The target was the ATP-dependent Clp protease adapter protein ClpS: MPQNKKSQKSDSGMGVDLLDKEKSKNKIQKPSKYQVIYYNDDFTPMDLVTISLCHFFHHSVEKATKITLDIHEKEKGIAGGPYSKEIADTKTLKVVQFFRRAGFPLLAKAEKVE

The starting design was a 69-residue minibinder: RLKELLKMLKNPKNYDRYEKIYDIFKDFPNDDDDDDDGDDDDEGFMSKEDFFRILETMKKFLEKMEKQQ

Predicted complex (target, then binder):
């Protein structure tokens, strides 16, 4: 005679659990932010790198020039960000396609900002 | 390497290359996805004048930086 299944009135637990499940179902970690990194190479002209930074990432000429010099000195640098992953991937793809069309091997990557 | 970038910017042989490169830029508009109102200003492409003005501005900026060294 297992009785007491009378569940009484503690309906509260179920309501809270359902809300938590829906929140948990929609609870994705906050979207990660990404930055686009240019890597130095010995073939891509630095003036072209600078212009691409102005065009694709909207930097002033002065800032883009500083980024270009920094990439050359430190072997890589931040071209832009933070962005959503989708935006960073799109910008990276356009940059790489542009440089390949122009005949240069510049490497760019979207990397997570930690 | 500031001096090398200045040397490239002063070399007139590179200007033929710059025109070819500008023609390629026309196929890569800068796409802003950010609720851009889609007005028809020039943010989607770079004019040839802007392209060469960037080159000239870069040259002037590097000359100033070289003097501060």
């Amino acid at each position: 005679m297992p009785q007491n299944k009378k569940s009484q009135k503690s309906d509260s637990g179920m309501g809270v659990d359902l809300l938590d499940k829906e929140k948990s179902k929609n609870k994705i970690q906050k979207p990660s932010k990404y930055q686009v990194i240019y890597y130095n190479d010995d073939f891509t002209p630095m003036d072209l790198v600078t212009i691409s930074l102005c065009h694709f990432f909207h930097h002033s000429v002065e800032k883009a020039t500083k980024i270009t010099l920094d990439i050359h000195e430190k072997e890589k640098g931040i071209a832009g960000g933070p962005y959503s992953k989708e935006i960073a991937d799109t910008k990276t793809l356009k940059v790489v396609q542009f440089f390949r069309r122009a005949g240069f091997p510049l490497l760019a990557k979207a990397e997570k900002v930690e | 390497r500031l001096k090398e970038l200045l040397k490239m910017l002063k070399n007139p042989k590179n200007y033929d290359r710059y025109e070819k490169i500008y023609d390629i830029f026309k196929d890569f508009p800068n796409d802003d996805d950010d609720d851009d109102d889609g007005d028809d200003d020039d943010e989607g492409f770079m004019s040839k004048e802007d392209f060469f003005r960037i080159l000239e501005t870069m040259k002037k900026f590097l000359e100033k930086m070289e003097k501060q060294q």

The site on ClpS was mostly helical. It included a hydrophobic stretch around L48, I51 and C54, flanked by D47 and H55, along with a run from V61 to L69 and another from K94 to A102. The binder met it with three helices and a long loop between the second and third. All structures and outcomes here were computed, with each change judged from a prediction of the interface rather than by measurement. Every swap was made in the binder, starting from the baseline, meaning the best design up to that point.

The first mutant was I24Y/F45H. In the binder's second helix, I24 had rested against target F98, R101 and A102, while loop residue F45 only grazed target H55. Predicted binding was about the same, and the baseline stood. The tyrosine kept F98 and A102 and hydrogen-bonded to the A102 backbone, but left R101, and the histidine made no steady contact. Gains and losses may have cancelled.

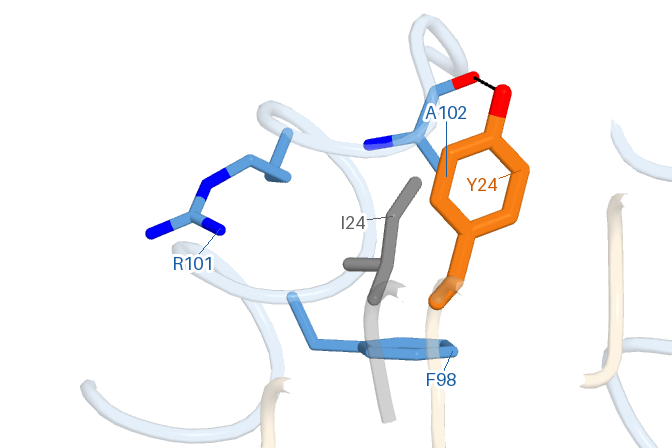
I24Y beside target F98, R101 and A102, with the old side chain in gray, the new one in orange and target residues in blue. In every panel, a dashed line is a polar contact in that particular model; some don't hold up in repeat predictions, and the text doesn't count them.

N30F/L62D replaced a loop asparagine that touched target H55 and H58 and hydrogen-bonded to the H55 backbone, plus a third-helix leucine lying on target T65. This mutant was a poorer predicted binder. The pose shifted, the phenylalanine kept only packing against H55, and the aspartate lost T65. Either the missing hydrogen bond or a charge in place of hydrophobic packing could have been responsible.

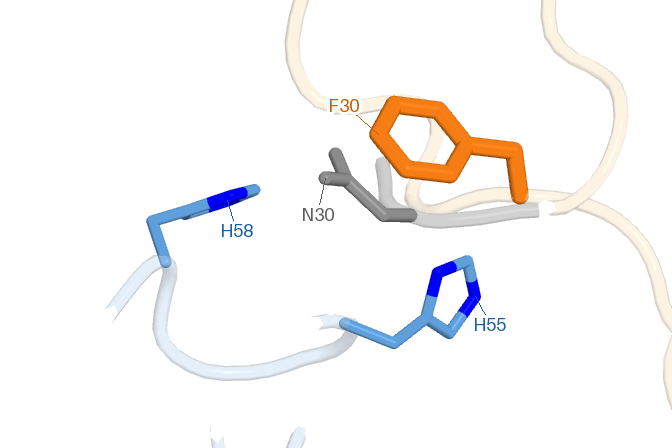
N30F with target H55 and H58.

In I21R/P29L/D32N/L62M, binder I21 had packed against target L48, and binder L62 against target T65. In the loop, P29 had brushed target H55 and K94, and D32 had no steady partner. The swaps were predicted to weaken binding greatly, and no reliable pose emerged. A charged arginine facing L48 was a plausible cause, although the other swaps could not be cleared.

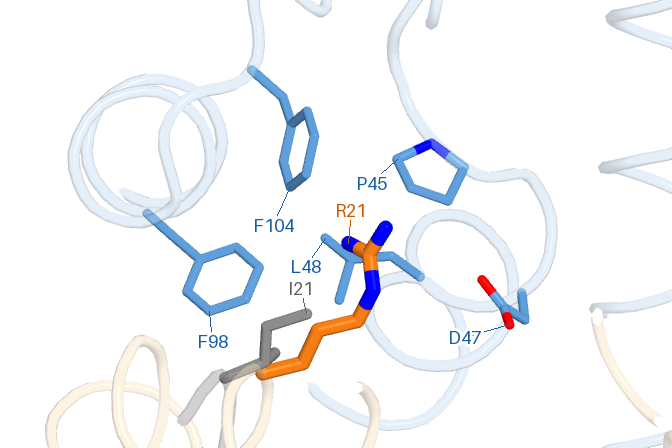
I21R laid onto the earlier design's pose, with target P45, D47, L48, F98 and F104.

Next came L2M/F25L/D32N/I54M. Binder F25, in the second helix, had contacted target L48, I51, H55 and F98, and binder I54, in the third, had contacted target C54 and V61. Binder L2 hardly reached target L69, and D32 had no lasting contact. The mutant was a better predicted binder and became the baseline. The methionine at 2 now packed against L69, and the one at 54 added I51, while the smaller leucine at 25 kept only H55 and F98. Long, flexible methionines may have filled the surface better, but no swap could be credited from this mutant alone.

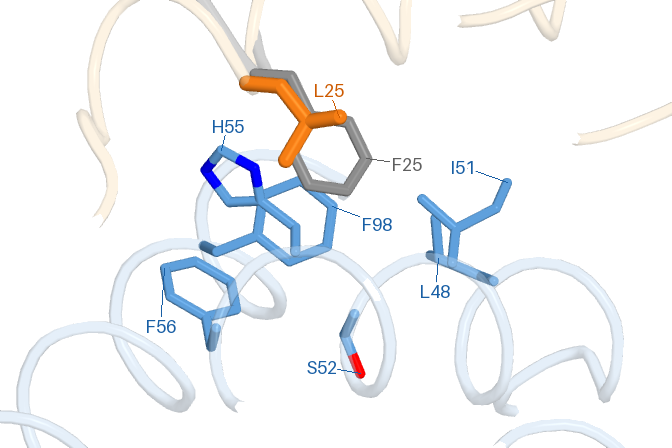
F25L among target L48, I51, S52, H55, F56 and F98.

L5T/I24L changed a first-helix leucine touching target M46 and D47, and the isoleucine against target F98, R101 and A102. The pair was predicted to strengthen binding and was carried forward. The threonine kept only D47, and the leucine kept all of the isoleucine's partners. Elsewhere, binder M58 gained target D47 and binder M65 gained target L69. Leucine favors helices more than isoleucine does, and threonine is a more polar neighbor for D47, so either might have helped.

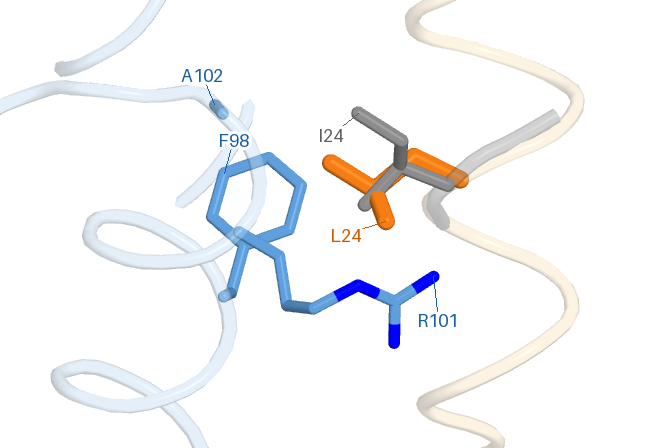
I24L against target F98, R101 and A102.

P29V altered a loop proline that made only glancing contact with target K94. Predicted binding weakened. The valine gained packing against target H55, but binder F28 and N30 lost their hydrogen bonds to that histidine, and the salt bridge to target R101 passed from binder D27 to D31. Proline restricts the backbone, so it had probably been holding its neighbors in position.

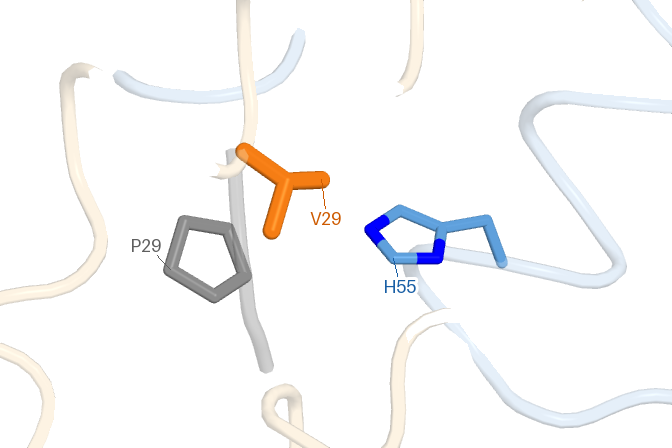
P29V next to target H55.

L24G/L25T/D27E/F28H covered the end of the second helix and the start of the loop. Binder L24 had lain on target F98, R101 and A102, L25 on target H55 and F98, and D27 had formed a salt bridge with target R101. Binder F28 had nestled among target F56, Q97, F98 and R101, with a backbone hydrogen bond to target H55. The result was a far poorer predicted binder, in a shifted pose. The glutamate preserved the salt bridge and the threonine kept F98, but the glycine scarcely touched the target and the histidine had no steady contact. Stripping so much hydrophobic surface from around F98 was the likely cause.

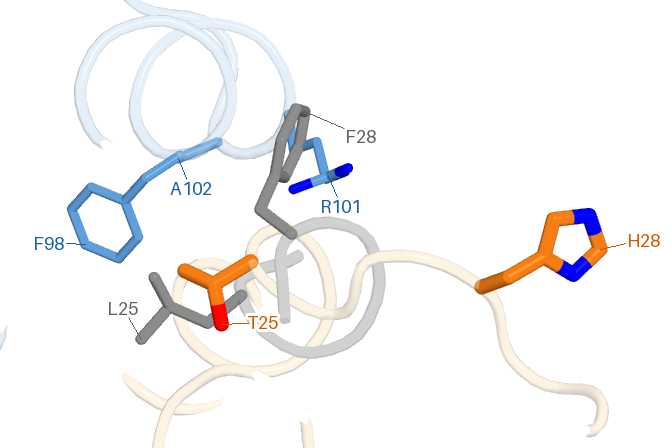
F28H and L25T with target F98, R101 and A102, the old binder laid onto the new pose.

M2Q/M8N/F28Y/M54Q changed that same phenylalanine and three binder methionines. M2 had touched target L69, M8 had skimmed target D47, and M54 had packed against target I51, C54 and V61. These swaps were predicted to weaken binding sharply. Most contacts survived, and the tyrosine even added target K94 and a hydrogen bond to R101, though the glutamine at 54 lost I51. Polar groups are costly to bury, which may explain why similar contacts were worth less.

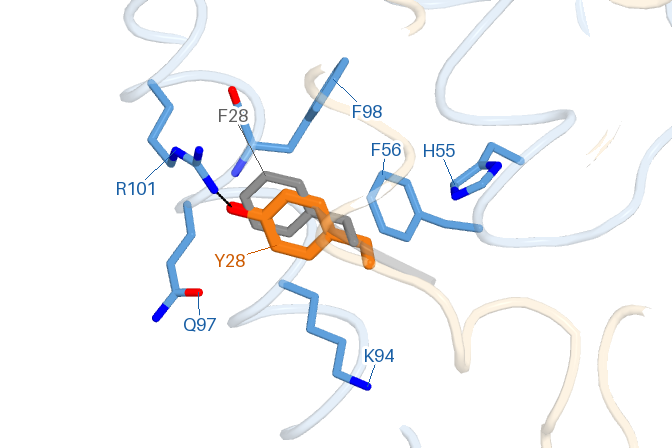
F28Y with target H55, F56, K94, Q97, F98 and R101.

In R17P/Y18F/L24G/F51A, the second-helix residues R17 and Y18 had held target D47 by a salt bridge and a hydrogen bond, respectively. Binder L24 had covered target F98, R101 and A102, and binder F51, in the third helix, had leaned on target I51. Predicted binding fell steeply, leaving no trustworthy pose. The swaps removed both polar groups that gripped D47, cut away hydrophobic bulk, and put proline and glycine into a helix. Any of these could have contributed.

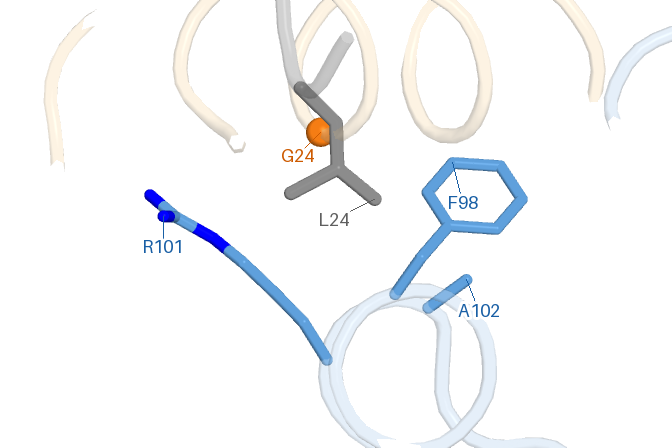
L24G with target F98, R101 and A102.

D33L/M46I/M54L/L55R involved two binder loop residues, D33 and M46, which lightly touched target I87 and H55, respectively. In the third helix, binder M54 had reached target I51, C54 and V61, and binder L55 had also packed against target I51. This was a much poorer predicted binder. The leucine at 54 kept C54 and V61 but not I51, and the arginine found no steady partner. Uncovering the hydrophobic I51 from both positions probably mattered more than the loop swaps.

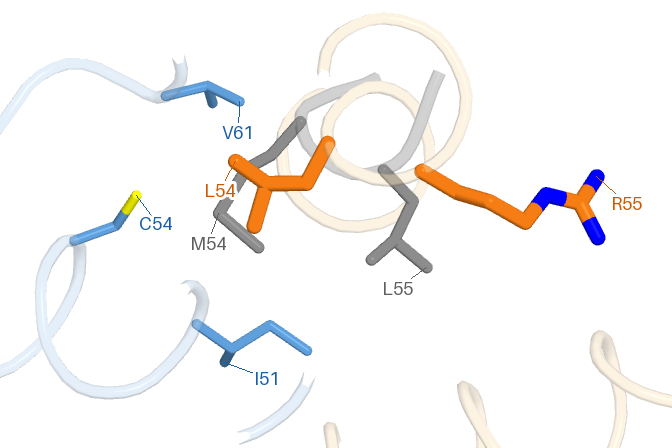
M54L and L55R near target I51, C54 and V61.

M54I, made alone, restored the starting residue in place of the methionine spanning target I51, C54 and V61. It was predicted to weaken binding. Like glutamine and leucine before it, isoleucine kept C54 and V61 but missed I51. This isolated the value of methionine here and suggested that the position needed both reach and hydrophobic character.

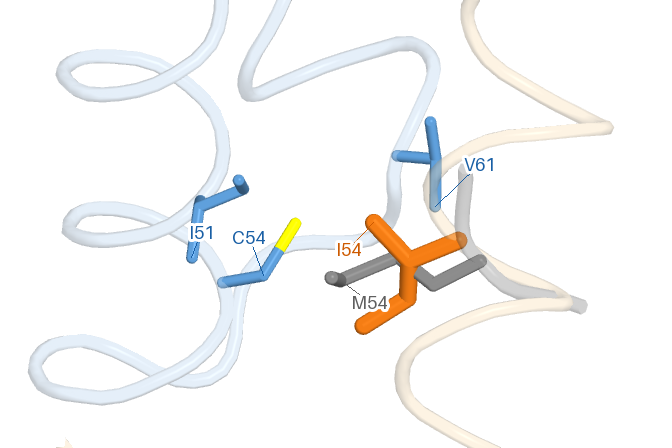
M54I with target I51, C54 and V61.

N30Q/D34I/F61A/L62N combined loop and third-helix swaps. Binder N30 had contacted target H55 and H58, and binder D34 had no regular partner. Binder F61 had spread across target E62, T65 and K66, with binder L62 also on T65. The mutant was a far poorer predicted binder. The glutamine reproduced the asparagine's contacts, but the alanine kept only T65 and the asparagine at 62 made just faint contact. Lost packing along the third helix seemed the likeliest reason.

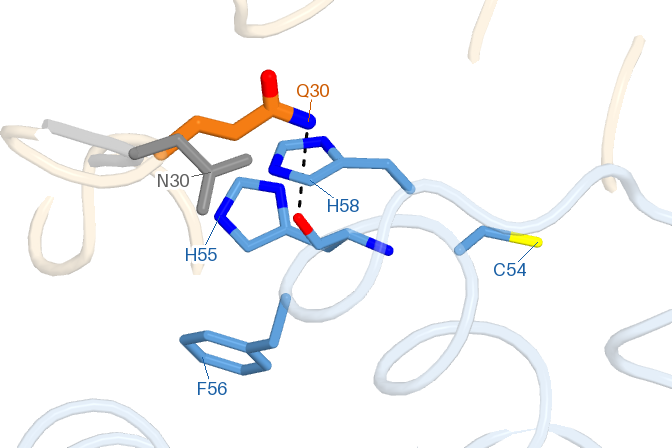
N30Q with target C54, H55, F56 and H58.

M65G removed the side chain of a third-helix methionine that lay against target L69. This single swap was predicted to weaken binding severely. The glycine had no steady contact with the target. Glycine also destabilizes helices, so the cost may have reflected both the lost hydrophobic contact and a frayed helix end.

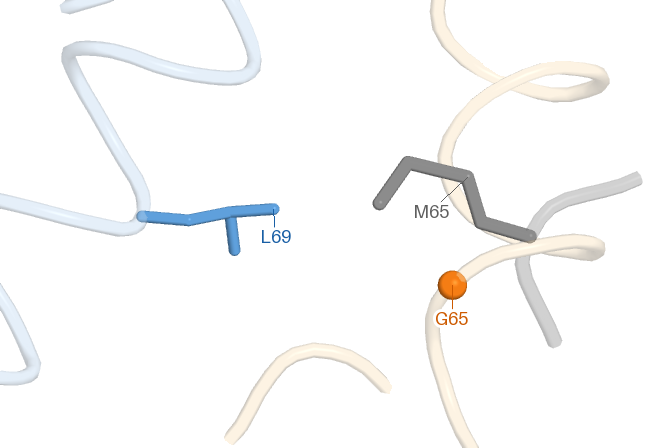
M65G opposite target L69.

R1S shortened the binder's N-terminal residue, which had packed against target M46 and H72. The mutant was a better predicted binder and became the baseline. The serine only brushed M46, while farther away binder L25 picked up target I51. Dropping a long, charged side chain may have let the binder settle differently, but the local contacts did not explain the gain.

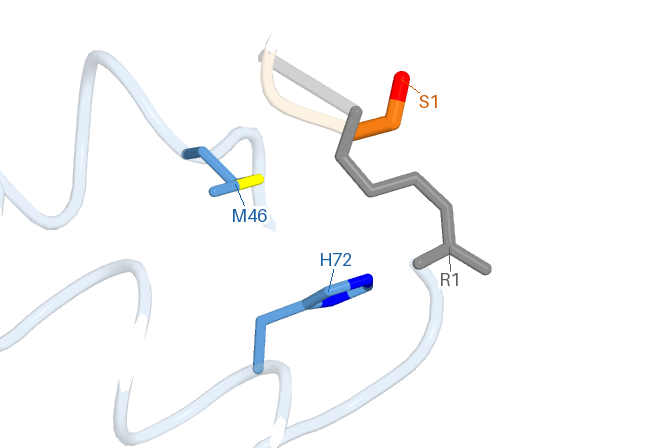
R1S near target M46 and H72.

D33A replaced a loop aspartate that had no steady contact with the target. Predicted binding was essentially unchanged, so the baseline was kept. The alanine found no partner either, and binder L25 lost target I51. The charge at this position appeared to matter little.

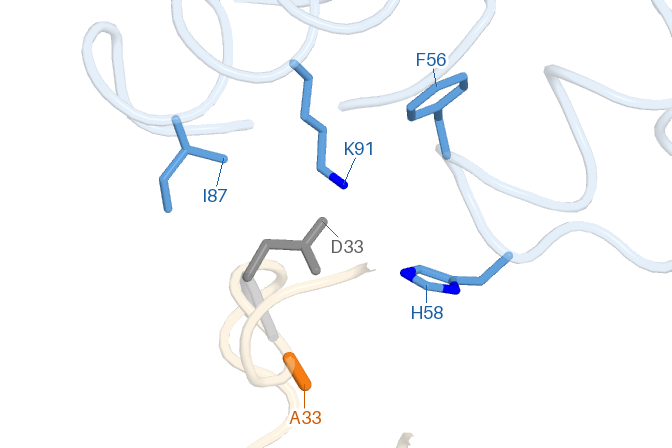
D33A with target F56, H58, I87 and K91.

N30E/D33P changed the same aspartate and the loop asparagine, which in this baseline touched only target H58. The mutant was neither a better nor a poorer predicted binder, and it was not adopted. The glutamate packed against target H55, F56 and H58 and formed salt bridges with target K91 and K94. The proline made no steady contact, and binder L25 again lost target I51. Salt bridges near the surface compete with water, which may be why the added contacts brought no net gain.

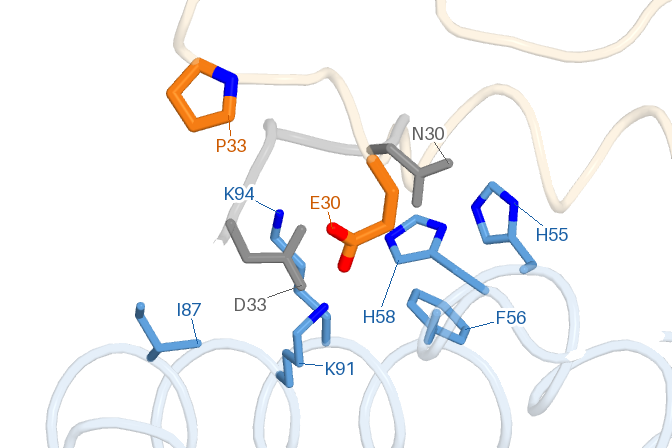
N30E and D33P with target H55, F56, H58, I87, K91 and K94.

The best design overall carried R1S/L2M/L5T/I24L/F25L/D32N/I54M and was a far better predicted binder than the start, with a confidently modelled interface: SMKETLKMLKNPKNYDRYEKIYDLLKDFPNDNDDDDDGDDDDEGFMSKEDFFRMLETMKKFLEKMEKQQ

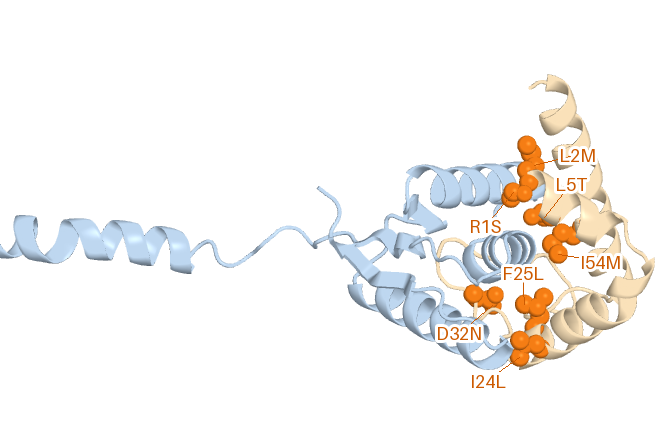
The whole final complex, with the target in pale blue, the binder in pale orange and side chains that differ from the start as orange spheres.

Taken together, the predictions favored hydrophobic cover for the target's nonpolar patches. Around target L48 and I51, that came from binder I21, F51, L55 and M54, where methionine outperformed isoleucine in a direct comparison. Around target F98, it came from binder L24, L25 and F28. Along target E62 to L69, it came from binder F61, L62 and M65. Polar contacts bordered this packing, with binder R17 and Y18 on target D47, binder D27 on target R101, and binder D31 on target K94, though none was tested alone.

The predictions also favored proline over valine at binder position 29 and serine over arginine at position 1, while position 33 tolerated alanine. They generally went against glycine in the contacting helices and against charged, polar or much smaller side chains at the main packing positions, although much of that evidence came from combined swaps. Extra hydrogen bonds or salt bridges at the rim were not enough to strengthen predicted binding.